Researcher: A tryptophan on a helix near the N-terminus stands out in this site on the phenylacetic acid degradation protein PaaD, from an Acidimicrobiaceae bacterium.

The target sequence, possibly one domain of the protein, is MDVDVDVEQLLAGHGTSLRWMTNVANDDDCFGHVQSLHDADTAAQQLGIELREAGAGTAIVALTVAQQHLGSLGQLHGGVLFTVADVAMSYAGNSRGGTAMAIRAAIDYIDAASTGDVLVATAVEHSLRGKAGIYDVAIRTESDDRLIATFRGNTLRLR

The starting minibinder, 84 residues long, is SSEEKERIKALIRAYKRRIKRLARNYKELLKNNPSMSDKDQELLKKEFEKQVKDAKKMLKHNLKSFFGMDVDDEEVDELLEKVD

This is the structural model for those sequences.
């Protein structure tokens, strides 16, 4: 079976153009760098945060909510949720190399999450002016329409 | 604005890369497991299809969250095709 033709036929059946998908091997410099950051991120590793994607000024990470992530009221701990957003920002902010450090962040807690929810945090660079960066993160559950949190962070590039 | 258009494109590119990576991982699983049963191949195919559907839905909802853009599934597909 030709795997490339099989993938093309599956995606064509769902209304997705095949041409931009056939060149899947060539976009990875930022991802490879962020993967190295993630491999060294023992806090993210201990929480079970998964790197899904990174590009210049962007990152996608995920967390499957498990019992060790729950706060005293039996729902996802707000500090864990903050950490997922912060990791997404850090990977987006450092995606091009160098070192950018968080200097300010704010989170809006929108909805609760429970065991079994898969959270997806998407970070997008809002601006980068000289050394000062601003990043927006949205955290949503993967299986439904729930917005769990929004987050804005400021970074300062050290180099 | 011009800056907002670039941020919208960056979000769309992030999800294009996500979908490309899902396709790469699916292809590699098939290539590295040539003795996989027909039943297991069908399960893998369904999982890949679900992951792509979830990624497209996530892009749709994030376009709303970040930029106030209300798009339907056909418009998501058009954006994924057109944005480089």
């Amino acid at each position: 079976m030709d795997v490339d033709v099989d993938v093309e036929q599956l995606l064509a059946g769902h209304g997705t153009s095949l041409r931009w998908m056939t060149n899947v091997a060539n976009d990875d410099d930022c991802f490879g760098h962020v993967q190295s950051l993630h491999d060294a991120d023992t806090a993210a590793q201990q929480l079970g945060i998964e790197l899904r994607e990174a590009g210049a000024g962007t990152a996608i990470v995920a967390l499957t909510v498990a019992q060790q992530h729950l706060g005293s009221l039996g729902q996802l701990h707000g500090g864990v949720l903050f950490t997922v957003a912060d990791v997404a920002m850090s990977y987006a902010g450092n995606s091009r190399g160098g070192t950018a450090m968080a200097i300010r962040a704010a989170i809006d807690y929108i909805d609760a999450a429970s065991t079994g929810d898969v959270l997806v945090a998407t970070a997008v660079e809002h601006s980068l002016r000289g050394k000062a960066g601003i990043y927006d993160v949205a955290i949503r559950t993967e299986s439904d329409d729930r917005l769990i949190a929004t987050f804005r962070g400021n970074t300062l590039r050290l180099r | 604005s011009s800056e907002e258009k670039e941020r919208i494109k960056a979000l769309i590119r992030a999800y294009k890369r996500r979908i490309k990576r899902l396709a790469r991982n699916y292809k590699e699983l098939l290539k590295n497991n040539p003795s996989m049963s027909d039943k297991d191949q069908e399960l893998l195919k369904k999982e890949f299809e679900k992951q792509v559907k979830d990624a497209k839905k996530m892009l749709k909802h994030n376009l709303k969250s970040f930029f106030g853009m209300d798009v339907d599934d056909e418009e998501v597909d058009e954006l994924l095709e057109k944005v480089d």

How do they meet?

Modeller: Every structure here, and every gain, loss or lack of change, is estimated by computation rather than measured. That tryptophan, target W20, lies against binder K16, I19, K20 and L80. The binder's first two helices also cross the target's strands, with binder Y15 on target I60 and T122, and binder F66 on a patch around target V124 and A138. Each mutant is compared with the baseline, the best design so far.

Researcher: What happens with K16->L, R17->A and S65->W in the binder?

Modeller: Predicted affinity decreases. Binder L16 and A17 still touch target W20 and E53, respectively, but without their positive charges. At binder position 65, tryptophan trades a hydrogen bond to target R140 for contact with target L147 and T150. The lost polar bond may matter, though the replacements cannot be judged separately.

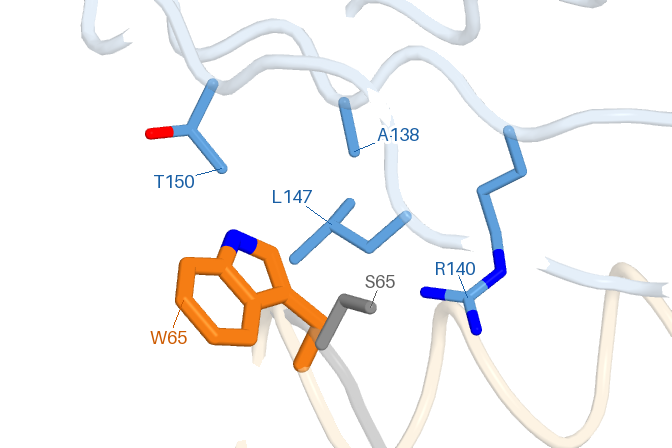
Binder S65->W near target R140, L147 and T150, with the old side chain gray, the new one orange and target residues blue. The close-ups each come from a single predicted structure, whose polar contacts are dashed; the text goes by what most predictions agree on, which may be fewer bonds.

Researcher: How about L11->G with R21->K?

Modeller: The pair is predicted to destabilize the complex greatly, and no reliable binding arrangement emerges. In the baseline, binder L11 covers target V124, while binder R21 rests on target F31 and forms a salt bridge with target E53. Glycine removes a hydrophobic side chain and may loosen the first helix; lysine keeps the charge but lacks arginine's flat guanidinium group.

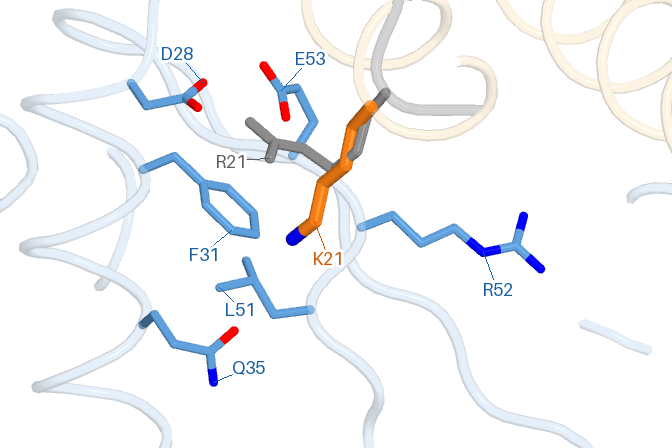
Binder R21->K, overlaid on the baseline pose, near target D28, F31 and E53.

Researcher: And Y15->R with S65->Q?

Modeller: This mutant is far inferior by the score, and its placement is uncertain. Binder Y15 offers both a ring against target I60 and a hydrogen bond to target T122, a combination that charged, flexible arginine probably matches poorly. Glutamine may also be too long to reproduce serine's bond to target R140.

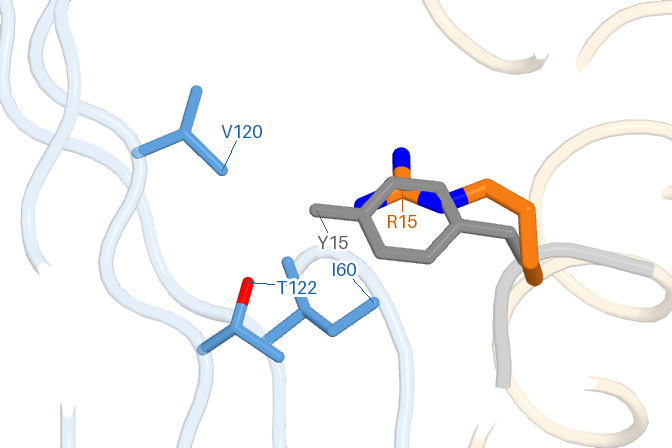
Binder Y15->R beside target I60, V120 and T122.

Researcher: What do R24->Q and E81->N do?

Modeller: Predicted affinity is essentially unchanged, so the baseline stays. Binder N81, in the third helix, hydrogen-bonds to target W20 and the backbone of target S17, which glutamate only grazes. Meanwhile, binder position 24 lets go of target V24. The gains and losses may cancel.

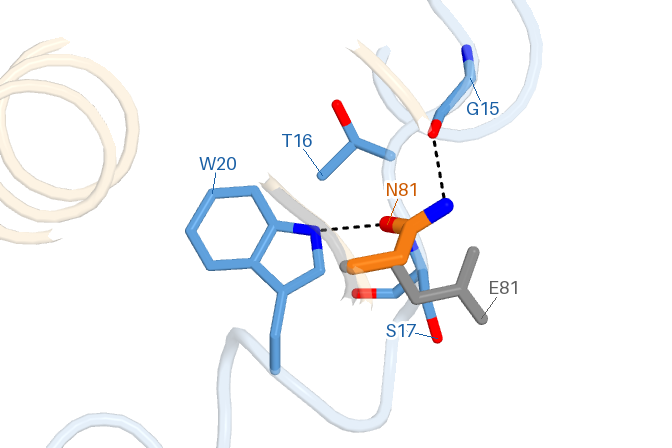
Binder E81->N beside target S17 and W20.

Researcher: Suppose the replacements are A10->S, A14->G and E49->D.

Modeller: They are computed to be strongly unfavorable. The binder sits differently, with its S10 bonding to the backbone of target D145 and L147. Binder position 14 leaves target T58, and position 49 leaves target H14. Each new residue favors a helix less than its predecessor, which may contribute.

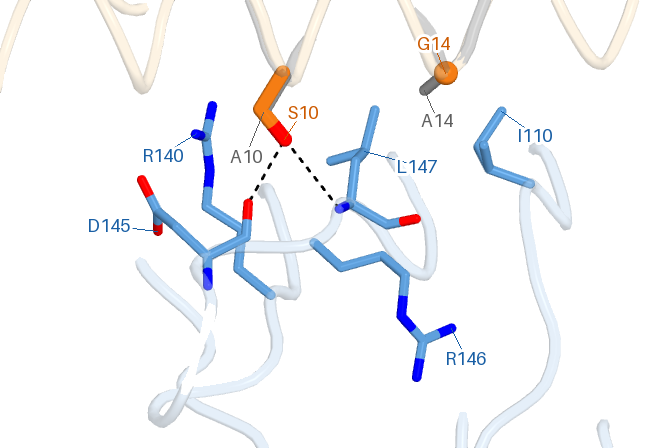
Binder A10->S and A14->G, with the old binder overlaid on the new pose, near target I110, D145 and L147.

Researcher: What about R18->S and E81->K?

Modeller: They are expected to reduce affinity. Binder R18 lies against target R52 despite their like charges, and serine removes that packing along with any repulsion. Binder K81 finds no lasting partner. The binder also shifts, drawing its K16 and I19 off target W20, a plausible source of the loss.

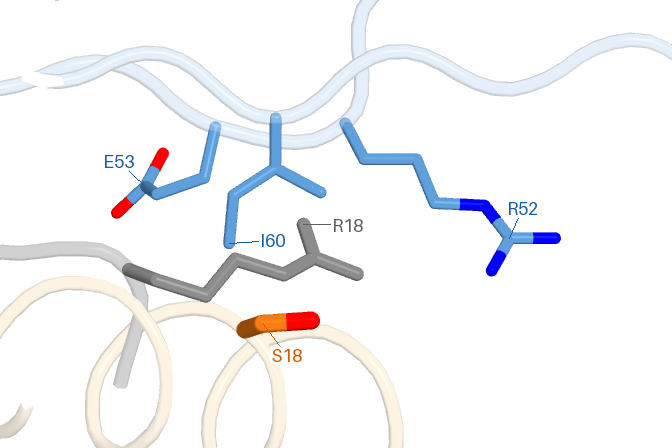
Binder R18->S near target R52, E53 and I60.

Researcher: How does the mutant with A14->R, A23->M and E81->H fare?

Modeller: Predicted affinity decreases sharply, and the binder cannot be placed with confidence. Binder A14 sits against target T58, where a long, charged arginine may be hard to accommodate. Binder positions 23 and 81 have little or no contact in the baseline, making position 14 the likelier cause, though an unproven one.

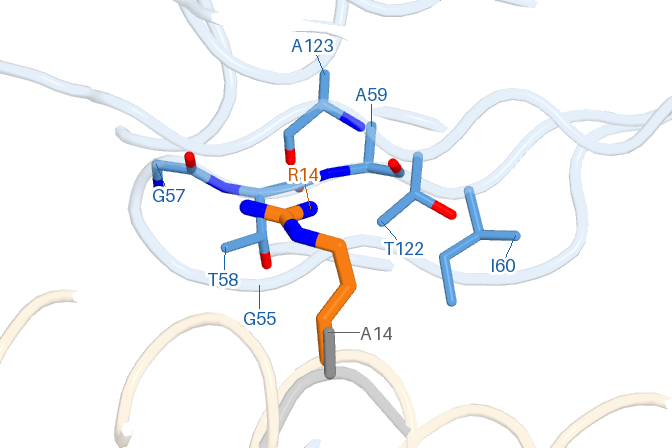
Binder A14->R, overlaid on the baseline pose, near target T58, A59 and I60.

Researcher: What comes of K20->P, H61->R and E81->D?

Modeller: The combination is computed to be highly unfavorable. Binder R61 gains a salt bridge to target D145, and binder D81 a hydrogen bond to target W20. However, proline removes binder K20's salt bridge to target D27 and puts a residue with no backbone amide hydrogen inside the first helix. Those costs probably outweigh the new bonds.

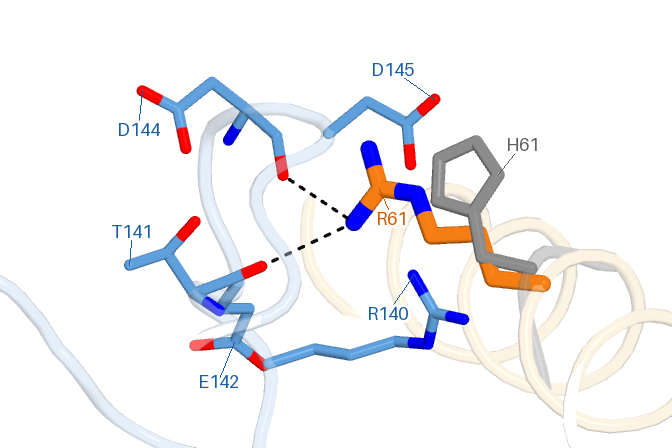
Binder H61->R beside target R140, T141, D144 and D145.

Researcher: And K5->R, R17->N and Q41->R?

Modeller: The computed effect is about neutral, and none is kept. Binder N17 adds a hydrogen bond to target D27 while staying against target E53, but contacts with target T58 and V24 lapse elsewhere. Neither new arginine engages the target steadily.

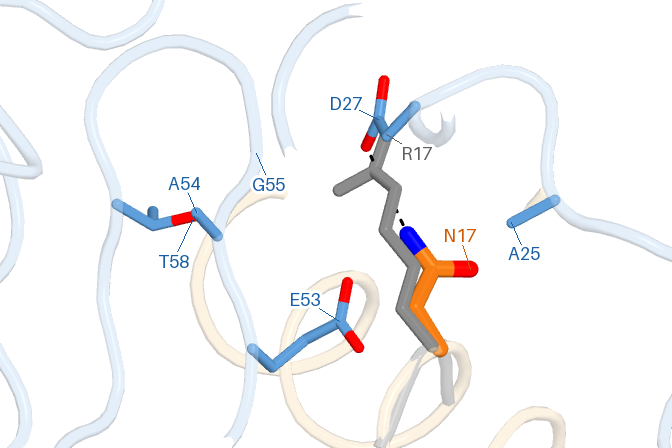
Binder R17->N near target D27 and E53.

Researcher: What is predicted for R7->Y, R17->Y and L30->I?

Modeller: They are expected to reduce affinity greatly, leaving no trustworthy pose. In the baseline these positions touch target H126, E53 and V3, respectively. Losing binder R17's positive charge beside an acidic patch could hurt, but there are no dependable new contacts to check that against.

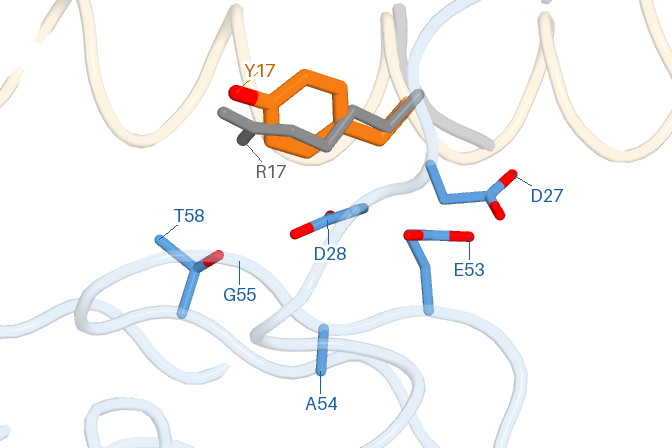
Binder R17->Y near target D27, D28 and E53.

Researcher: How about A23->H, Y26->L and E49->T?

Modeller: That mutant is inferior by the score. Binder Y26 lies across target V7 and L10, and the smaller leucine keeps neither contact. Binder T49 gives up target H14, while binder H23 adds nothing steady. The pose shifts and some packing around target W20 disappears, so reduced hydrophobic coverage is a reasonable explanation.

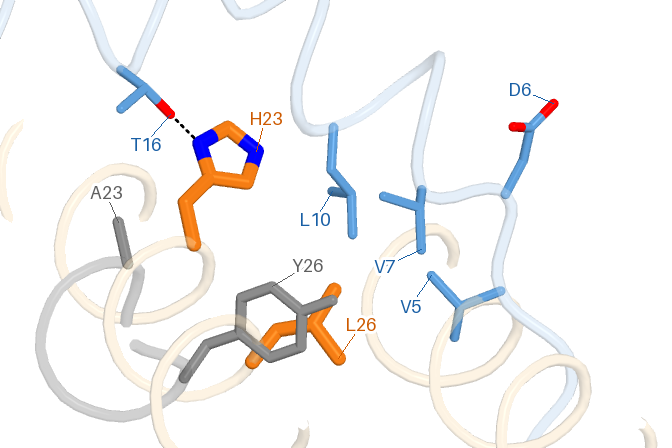
Binder Y26->L and A23->H near target V7, L10 and T16.

Researcher: What does A14->G do alongside E49->N?

Modeller: Predicted affinity decreases steeply, with no well-defined complex. Glycine removes the methyl group that meets target T58 and makes the helix more flexible. Yet both mutants carrying it also shorten binder E49, the partner of target H14, so glycine cannot take all the blame.

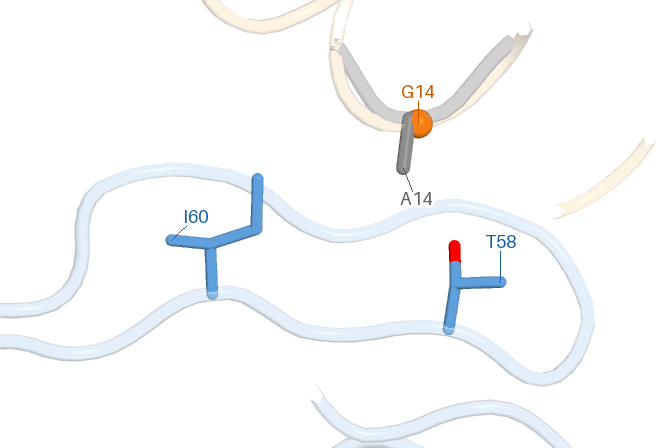
Binder A14->G, overlaid on the baseline pose, beside target T58 and I60.

Researcher: And R7->D, V52->I and M58->H?

Modeller: These are predicted to destabilize the complex severely, and the docking is unresolved. Aspartate shortens the side chain facing target H126 and reverses its charge. Histidine puts a polar ring where binder M58 lies along target V120, R140 and E142. Either could be costly, whereas binder V52 has no steady baseline contact to lose.

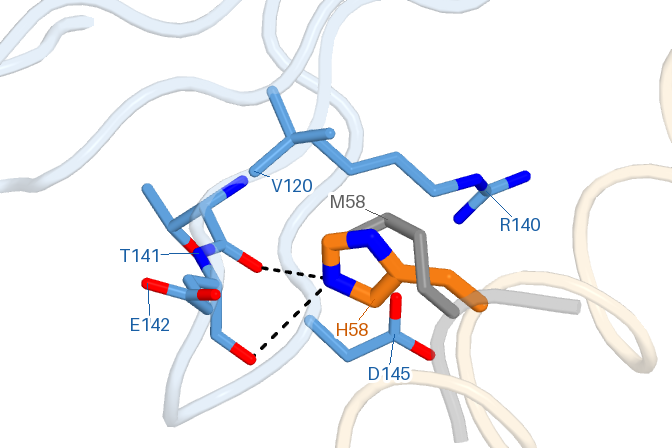
Binder M58->H beside target V120, R140 and E142.

Researcher: What happens with A14->I, R18->K and R24->V?

Modeller: The mutant is far inferior by the score, which the contacts do not readily explain. Binder I14 extends from target T58 to E53, A54 and I60. Binder K18 keeps a like charge near target R52 without arginine's packing, and binder D54 and M58 leave target E142. Isoleucine and valine both branch at the beta carbon, which may strain the first helix.

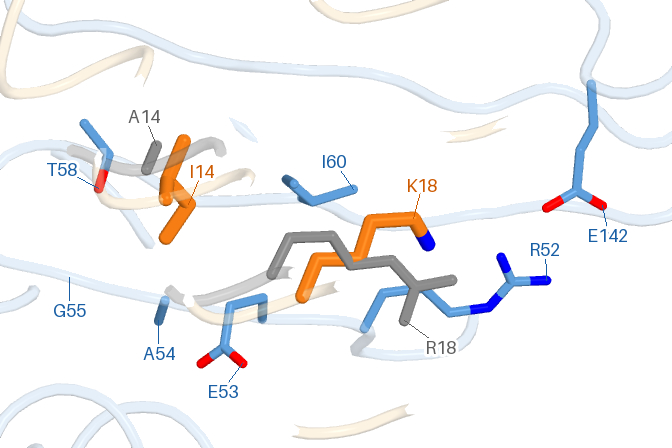
Binder A14->I and R18->K near target R52, E53, T58 and I60.

Researcher: What about K16->P with R21->K?

Modeller: The pair is computed to be very unfavorable, and no convincing pose appears. Proline probably distorts the first helix just where it meets target W20. Lysine at binder position 21, facing target F31 and E53, again accompanies a large loss, but again beside a helix-disrupting replacement, so its own effect is unknown.

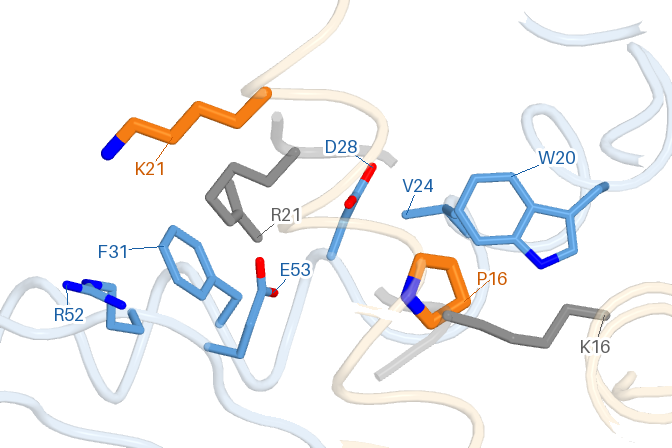
Binder R21->K and K16->P near target W20, F31 and E53.

Researcher: How do A14->L and Q51->K fare?

Modeller: Predicted affinity increases, and this mutant becomes the baseline. Where alanine meets only target T58, binder L14 also reaches target E53, A54, A59 and I60. Binder R17 gains a hydrogen bond to the backbone of target A54. Binder K51 has no steady partner, so the contacts point to leucine, although it is not tested alone. Isoleucine reaches much the same surface in a far poorer mutant; the difference may lie in leucine's better fit to a helix or in the accompanying replacements.

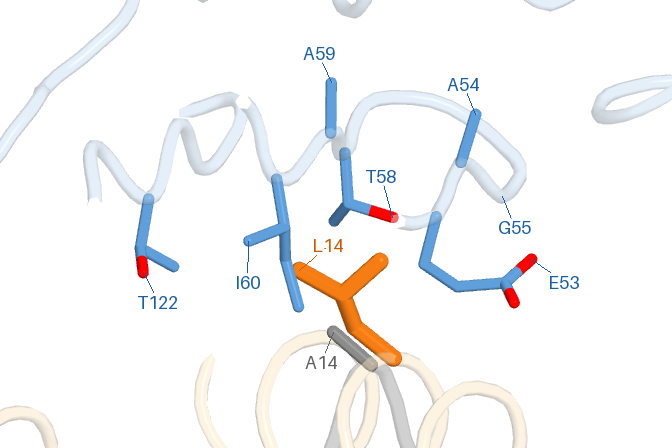
Binder A14->L among target E53, A54, T58, A59 and I60.

Researcher: On that baseline, what do E49->M and D77->N do?

Modeller: Predicted affinity holds about level, and neither is carried forward. Binder M49 settles against target L10, L11 and H14, where glutamate only brushes target L10. But binder Y26 loses that same leucine, and binder position 77 loosens from target T16, so packing seems mostly redistributed.

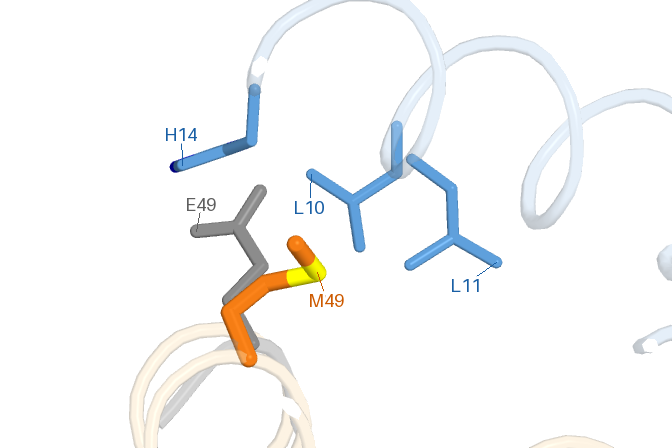
Binder E49->M beside target L10, L11 and H14.

Researcher: And K57->R, M58->L and H61->S?

Modeller: Together they are expected to enhance affinity, and all are kept. In the second helix, binder R57 hydrogen-bonds to the backbone of target E142 and leans on target D145, whereas lysine makes only glancing contact. Binder L58 retains target V120 and R140 but releases E142. Binder S61 preserves histidine's contact with target R140 and hydrogen bond to target D145. The more compact neighbors may let arginine approach this acidic loop, but the credit belongs to the set.

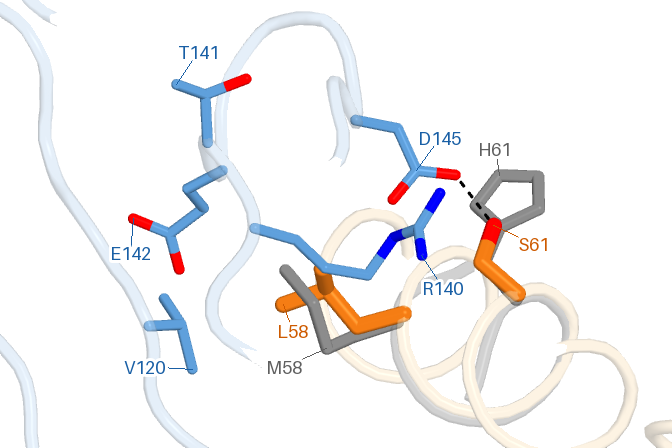
Binder M58->L and H61->S near target V120, R140, E142 and D145.

Researcher: Which design is best overall?

Modeller: The one carrying A14->L, Q51->K, K57->R, M58->L and H61->S, which is superior to the start by the score and has a confidently predicted interface.

Its sequence is SSEEKERIKALIRLYKRRIKRLARNYKELLKNNPSMSDKDQELLKKEFEKKVKDAKRLLKSNLKSFFGMDVDDEEVDELLEKVD

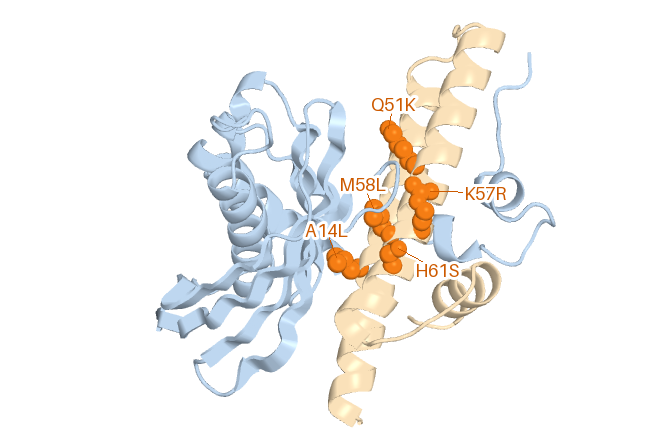
The whole final complex, with the target pale blue, the binder pale orange and side chains that differ from the start as orange spheres.

Researcher: What does this target want from a binder?

Modeller: The predictions favor hydrophobic coverage of the target's strands: leucine at binder positions 11, 14 and 58, a hydrogen-bonding tyrosine at 15, and phenylalanine at 66, though that residue is never varied. They also favor keeping binder K16, I19, K20 and L80 around target W20, and aromatic binder Y26 and F48 against target V7.

Around that core, the preferred design has arginines at binder positions 17 and 21 pairing with target D28 and E53, and another at 57 reaching the acidic loop. Small polar binder residues S61, N62 and S65 hydrogen-bond to target D145, T122 and R140, respectively.

The predictions disfavor mutants that put glycine or proline in the first helix, place arginine at binder position 14 or 15, or pull away from target W20. These lessons all come from combined replacements, and added contacts alone do not guarantee higher predicted affinity.